Student: An arginine stands out from a helix of this target, a plasmid stabilization protein from Alphaproteobacteria, and three acidic residues of a nanobody meet it.

The target sequence is: MNRIVRSALFKRQLLDITASYRERAGTAIALKFVDQIESSIGFIAATPLACAIYTQLEGKDFRKWGLKDFPVSVFFRLDESGTIILEALYAHRMDIGQRLPKDIE

The starting nanobody is: EVKLVESGGGLVQPGGSLRLSCAASGSISDIQFMGWYRQTPGKQRDLVADIESSGDIEYGDSVKGRFTISRDNTKNTVYLQMNSLKPEDTAVYYCYGVDDDPQLYWGQGTQVTVSS

Co-folded model of the target and the binder:
Amino acid sequence: MNRIVRSALFKRQLLDITASYRERAGTAIALKFVDQIESSIGFIAATPLACAIYTQLEGKDFRKWGLKDFPVSVFFRLDESGTIILEALYAHRMDIGQRLPKDIE
Amino acid sequence: EVKLVESGGGLVQPGGSLRLSCAASGSISDIQFMGWYRQTPGKQRDLVADIESSGDIEYGDSVKGRFTISRDNTKNTVYLQMNSLKPEDTAVYYCYGVDDDPQLYWGQGTQVTVSS
Repeated sequence: MNRIVRSALFKRQLLDITASYRERAGTAIALKFVDQIESSIGFIAATPLACAIYTQLEGKDFRKWGLKDFPVSVFFRLDESGTIILEALYAHRMDIGQRLPKDIE
Repeated sequence: EVKLVESGGGLVQPGGSLRLSCAASGSISDIQFMGWYRQTPGKQRDLVADIESSGDIEYGDSVKGRFTISRDNTKNTVYLQMNSLKPEDTAVYYCYGVDDDPQLYWGQGTQVTVSS
């Protein structure tokens, strides 16, 4: 399995989205969300190149993996050493095209 | 790393009380929210109670008014006070926690049996 590094942005977004699900939809839904995030990270770690390239920023491929039951996607890149860097986590109603380049500067 | 250990289960008569504890190895302040699920044989698990680091609490409908969840940060421990116990409360009670990484942890479970 490839090494996983979580960016500070990814961790903050994950905490914020998890807290939002607990507040809006209750604990049961928040636990399902965290479980699917964990499963998604496991899939990314095992098969990162199976995840579609979402965009290219400054010569780097940013890949995307959408959760099965939530409108949220994990955005990551694979660096030269084979390390997977989880860069961001966005809900689908956000303007990801404008936010991702700004958030990772 | 957070590791969760439950204790306090046992056999009790209907109408009785039990207090469950869940001790986390490591700092409980790193836990975003923590609580209890229960598993009746052959059924899906259901939420019993949850407490967020902010102090916000959620209860399952079937235990509301009878069970109280609380947190003691100085002991890295969450408690579930179970009063007015009924036979339908018989289950394995599992502690869980979501930390700030985040990761989801489950305890090993403790049996609660309510029977005359």

How should I picture the interface?

Tutor: That arginine is target R22, beside a helical surface that includes L14, L15, T18, T27, L31 and V34. Numbering is sequential along each chain, with no antibody scheme. All structures and binding effects here are computed predictions, not laboratory measurements.

Student: Binder D56, in CDR2, makes a salt bridge and a backbone hydrogen bond to target R22. Does D56G do anything to binding?

Tutor: Yes, it weakens predicted binding. No reliable pose emerges, but glycine may cost a polar contact and loosen the loop.

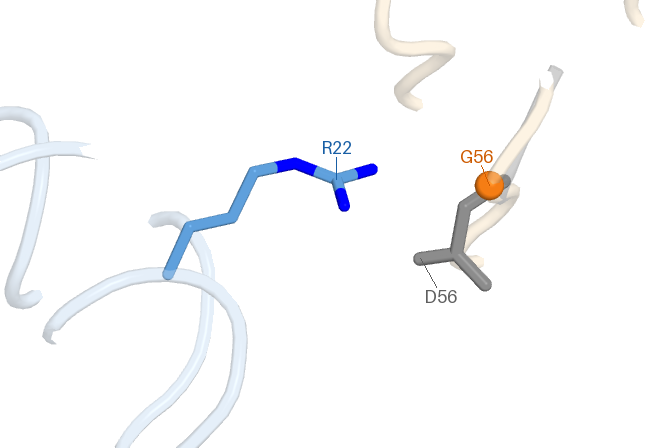
D56G beside target R22, with the old side chain gray, the new one orange and target residues blue. The close-ups each come from a single predicted structure, whose polar contacts are dashed; the text counts only contacts that most of the models share.

Student: Binder E52 pairs with target R22, Y96 rests on T27 and L31, and the L104 backbone bonds to E38. Does E52I/Y96M/L104N bring stronger binding?

Tutor: No, predicted binding weakens, with no dependable pose. Losing a salt bridge may contribute, though the replacements cannot be separated.

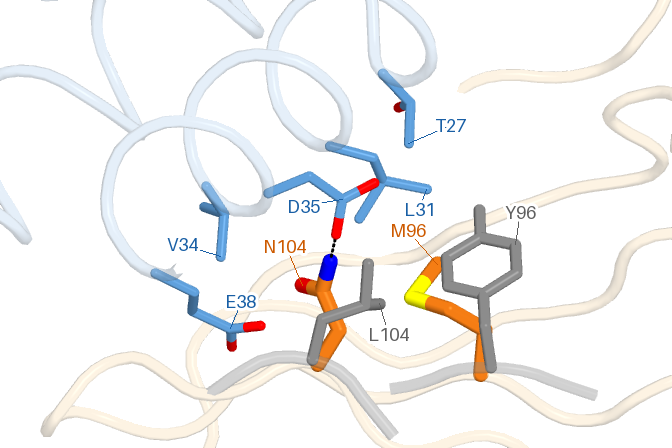
L104N and Y96M with target T27, L31, V34, D35 and E38.

Student: Binder Q32 hydrogen-bonds to the target's L15 backbone, while D50 pairs with R22 and touches T27. True or false: Q32L/D50T changes binding very little.

Tutor: False; modelled binding deteriorates. The placement is uncertain, but removing an acid beside the arginine is a plausible cause.

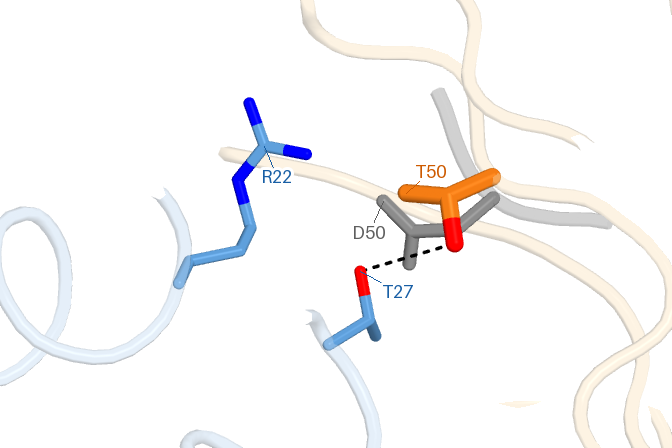
D50T with target R22 and T27.

Student: Does Q32E/D56R, at the positions bonded to target L15 and R22, have any effect?

Tutor: Yes, it is predicted to weaken binding. Without a trustworthy pose, repulsion between the two arginines is only an inference.

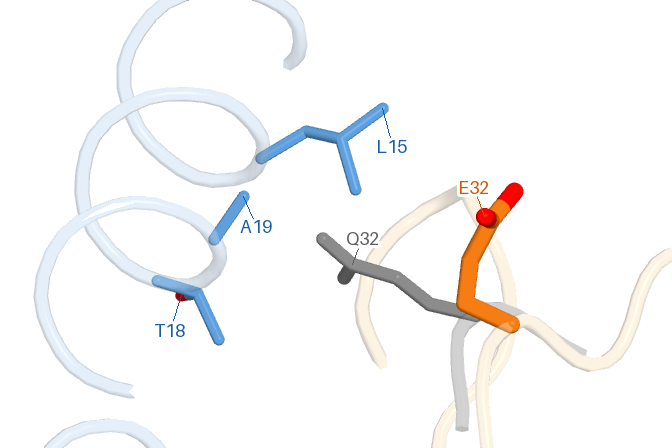
Q32E with target L15, T18 and A19.

Student: Binder D99, in CDR3, only grazes target L15. Does D99P strengthen binding?

Tutor: No; predicted binding about matches the start, which stays. Proline makes no steady contact. Binder D101 and P102 gain packing while F33 and D100 lose some, perhaps an even trade.

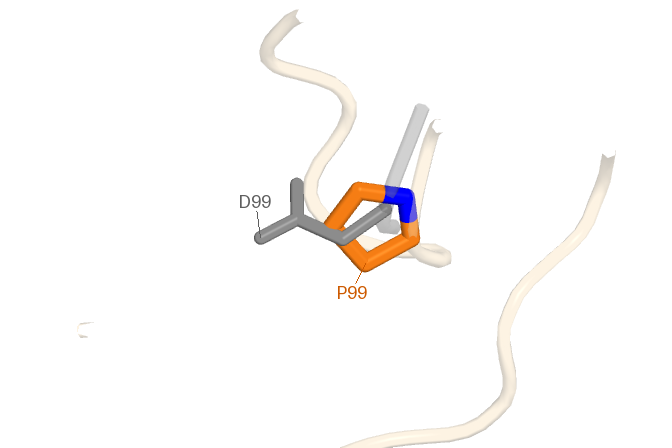
D99P, with no target residue close enough to draw.

Student: Binder Y96 lies against target T27 and L31. True or false: Y96S makes little difference.

Tutor: True, as modelled, and it is not kept. Serine just brushes L31, but binder W106 now packs there, possibly compensating for the ring.

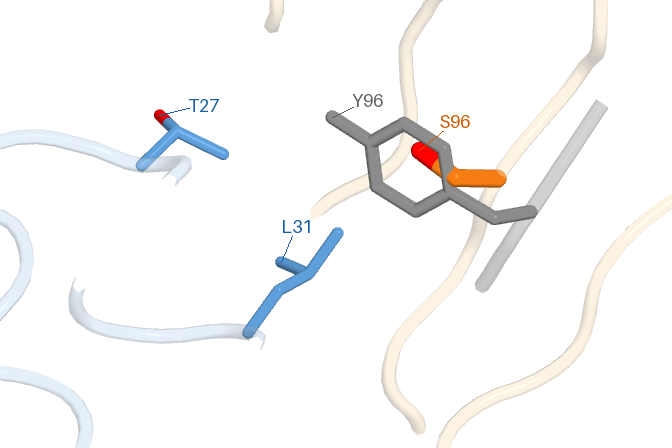
Y96S with target T27 and L31.

Student: Binder D50 pairs with target R22, I51 grazes it, and D100 touches L15. Does D50W/I51L/D100R affect binding?

Tutor: Yes, predicted binding weakens greatly, and no convincing pose remains. A bulky ring replacing the arginine's charge partner may be responsible.

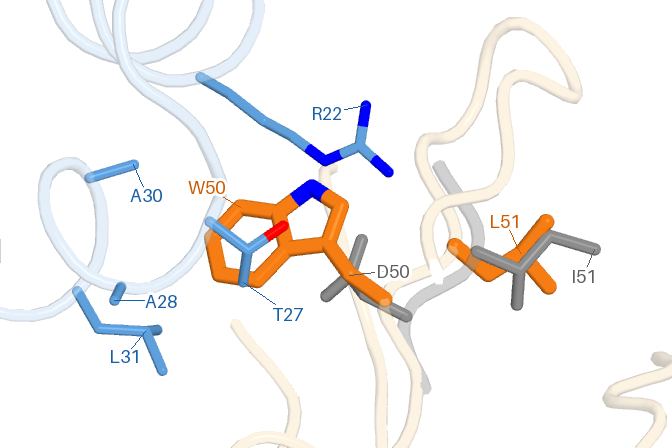
D50W and I51L laid onto the earlier design's pose, near target R22, T27 and L31.

Student: Binder F33, in CDR1, packs against target T18, R22, T27 and L31, while I57 skims R22. Does F33D/I57Y bind more strongly?

Tutor: No, computed binding is far weaker, with no settled pose. Aspartate probably suits this largely nonpolar patch poorly, though I57Y could contribute.

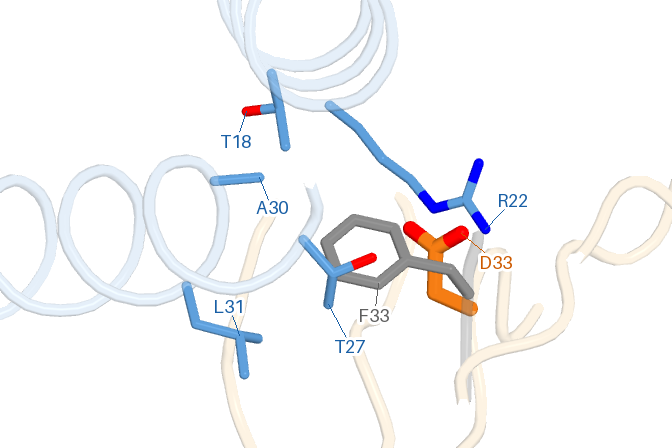
F33D laid onto the earlier design's pose, near target T18, R22, T27 and L31.

Student: True or false: Q32P, replacing the glutamine bonded to target L15, changes binding very little.

Tutor: True in the prediction, so the start stays. Proline hardly reaches L15 and binder F33 loses some packing, suggesting that the hydrogen bond is dispensable.

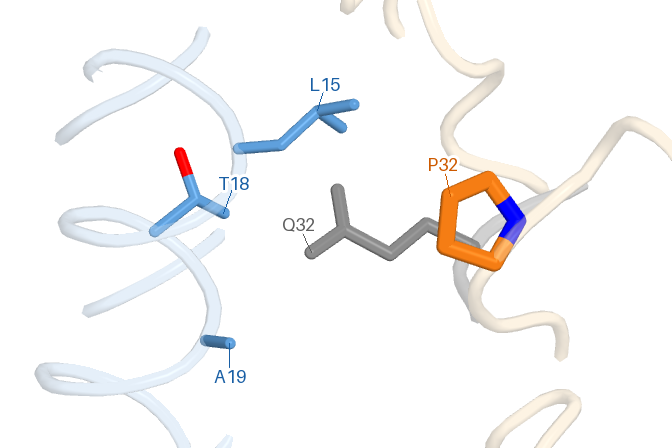
Q32P with target L15, T18 and A19.

Student: Back at the tyrosine on target T27 and L31, does Y96V do anything?

Tutor: Yes, it weakens predicted binding and leaves the pose uncertain. Serine is tolerated, so losing the ring cannot alone explain this, and the contacts offer no answer.

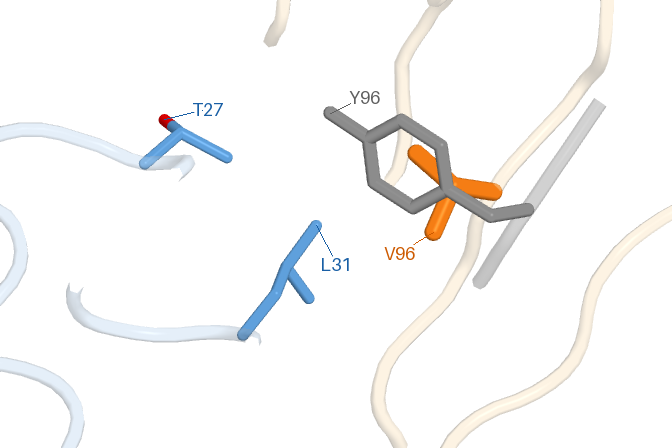
Y96V with target T27 and L31.

Student: Binder D56 pairs with target R22, and P102 in CDR3 touches L14. Does D56S/P102V bring stronger binding?

Tutor: Yes, much stronger binding is predicted, making this the best design so far. Valine packs against target L14, L15, T18 and V34, while serine hydrogen-bonds to R22. Fuller nonpolar packing probably outweighs lost bonds to target K11 and E38, although neither replacement is tested alone.

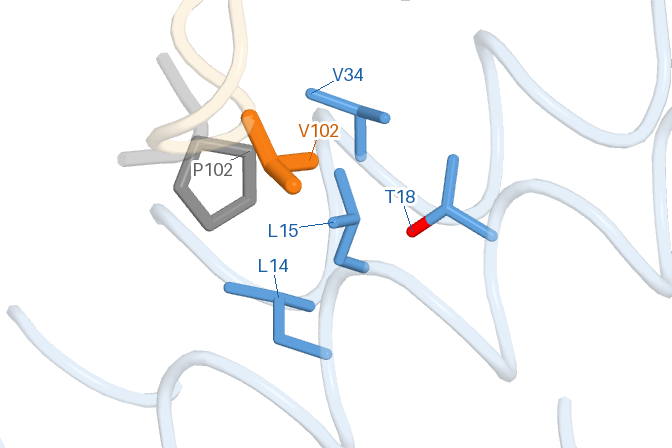
P102V with target L14, L15, T18 and V34.

Student: Now binder F33 touches target T18, R22 and L31, while I51 grazes R22 and D100 grazes L15. True or false: F33W/I51L/D100T changes little.

Tutor: False; expected binding deteriorates. Tryptophan adds target A30, but binder S56 loses its bonds to R22. The larger ring may disturb the arginine's surroundings.

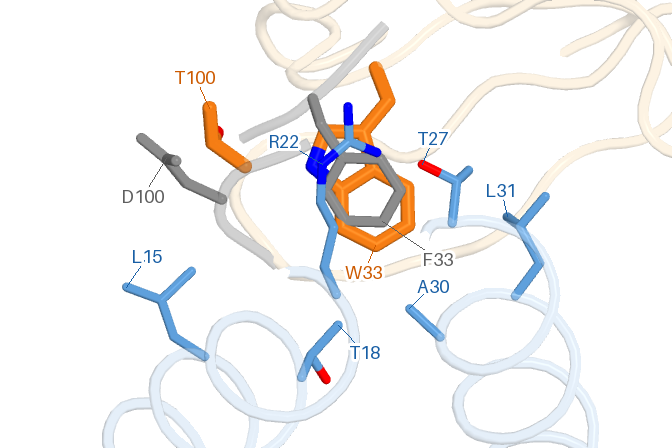
F33W and D100T with target L15, T18, R22, A30 and L31.

Student: Binder Q32 both bonds to and packs against target L15. Does Q32W alter binding?

Tutor: Yes, it strengthens predicted binding and is carried forward. The ring spreads over target L15, T18 and A19, probably burying more nonpolar surface. Binder L104 regains its bond to target E38, though S56 loses its bonds to R22.

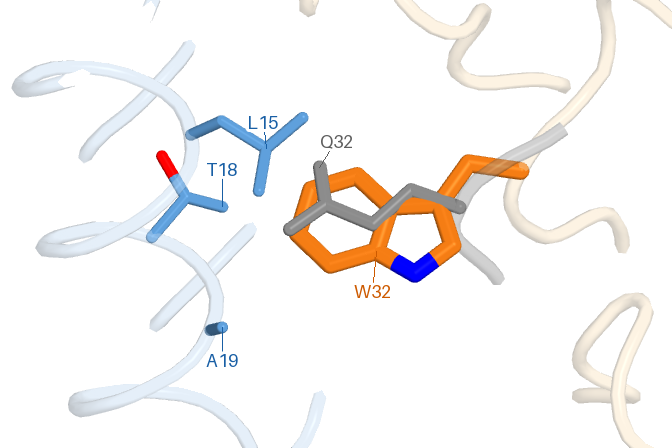
Q32W with target L15, T18 and A19.

Student: Binder V102 sits among target L14, L15, T18 and V34, and L104 contacts V34 and E38. Does V102H/L104T improve on the best design so far?

Tutor: No, modelled binding weakens sharply, without a reliable pose. Both replacements add polarity where the target seems to prefer hydrocarbon.

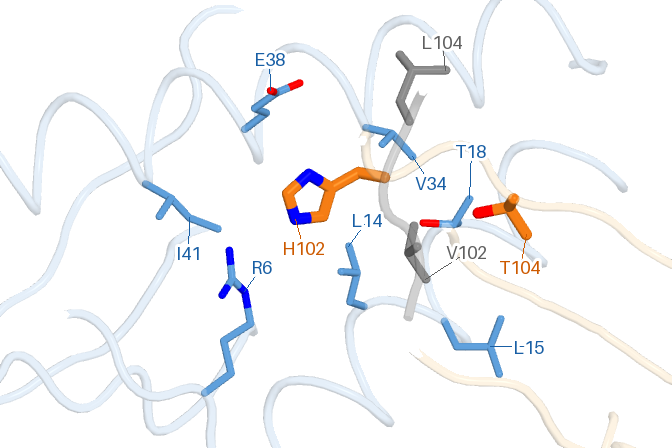
V102H and L104T with target L14, L15, T18, V34 and E38.

Student: Binder E52 pairs with target R22, E58 bonds to T27's backbone and side chain, and D100 brushes L15. True or false: E52R/E58D/D100R hardly matters.

Tutor: False; predicted binding deteriorates greatly. Binder R52 puts positive charge beside target R22, and the shorter D58 loses the bond to T27's backbone. Either could hurt, while R100 still only brushes L15.

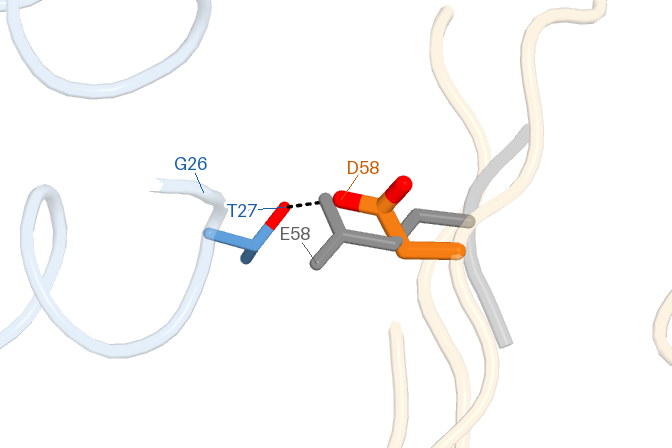
E58D with target G26 and T27.

Student: Binder D50 meets target R22 and T27, and L104 meets V34 and E38. Does D50S/L104D do anything?

Tutor: Yes, computed binding falls steeply, and the pose is unresolved. A lost salt bridge and a new acid near target E38 are both plausible causes.

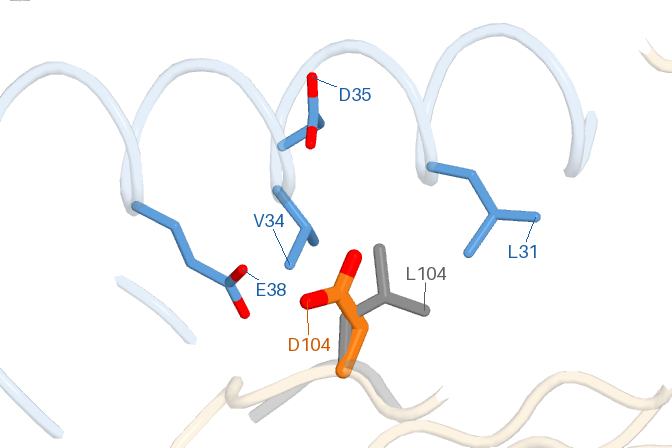
L104D laid onto the earlier design's pose, near target L31, V34, D35 and E38.

Student: Binder W32 covers target L15, T18 and A19, D100 grazes L15, and Q103 skims R6 and E38. Does W32L/D100N/Q103F bring stronger binding?

Tutor: Yes, stronger binding is predicted, and all three are kept. Leucine holds target L15 and T18, asparagine stays marginal, and phenylalanine packs against R6 on a target strand. Binder S56 also regains its bonds to R22. Aromatic rings suit arginine's flat end, which may help, but the credit belongs to the group.

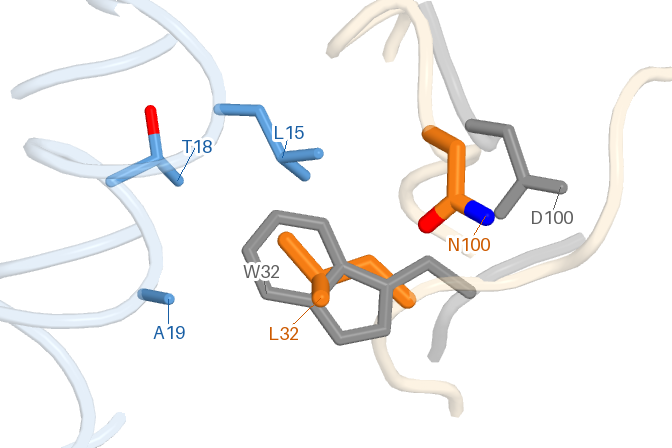
W32L and D100N with target L15, T18 and A19.

Student: Binder I57 skims target R22, and F103 rests on R6. True or false: I57L/F103A changes binding very little.

Tutor: False; predicted binding deteriorates. Leucine still only skims R22, alanine has no steady contact, and binder D101 loses its backbone bond to target R6. That points toward the missing ring, without isolating it.

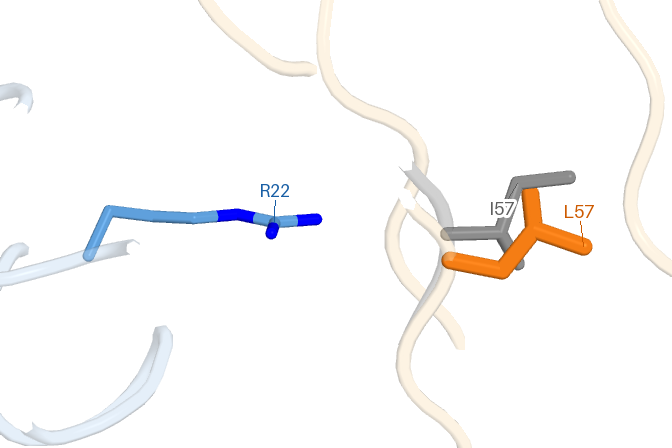
I57L beside target R22.

Student: Which design comes out best across the trials?

Tutor: The one carrying Q32L/D56S/D100N/P102V/Q103F, with a confidently modelled interface and far better predicted binding than the start.

Its sequence is: EVKLVESGGGLVQPGGSLRLSCAASGSISDILFMGWYRQTPGKQRDLVADIESSGSIEYGDSVKGRFTISRDNTKNTVYLQMNSLKPEDTAVYYCYGVDNDVFLYWGQGTQVTVSS

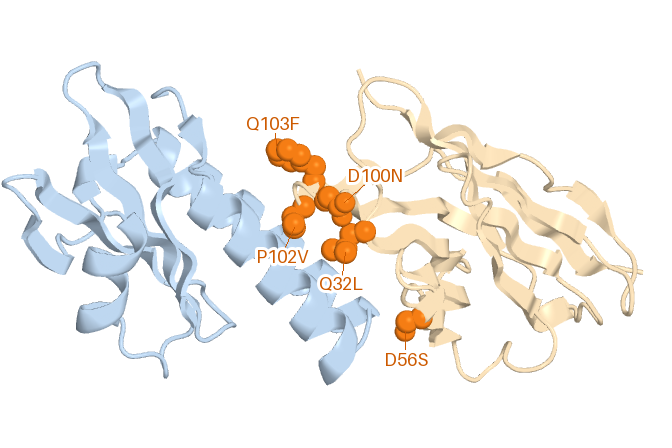
The final complex, with the target pale blue, the binder pale orange and side chains that differ from the start as orange spheres.

Student: So what does this target want from a binder?

Tutor: The predictions favor acids at binder positions 50 and 52 around target R22, a hydrogen-bonding residue such as serine at 56, and glutamate at 58 to reach target T27. They also favor nonpolar cover for the helices: leucine or tryptophan at 32 over target L15 and T18, phenylalanine at 33 against R22 and L31, and valine at 102 among L14, L15, T18 and V34. Phenylalanine at 103 appears to extend that cover to target R6.

They disfavor glycine at binder position 56 and valine at 96. Judging from combined replacements, they also argue against positive charge near target R22, losing the acid at binder position 50, and polar side chains at 33, 102 or 104.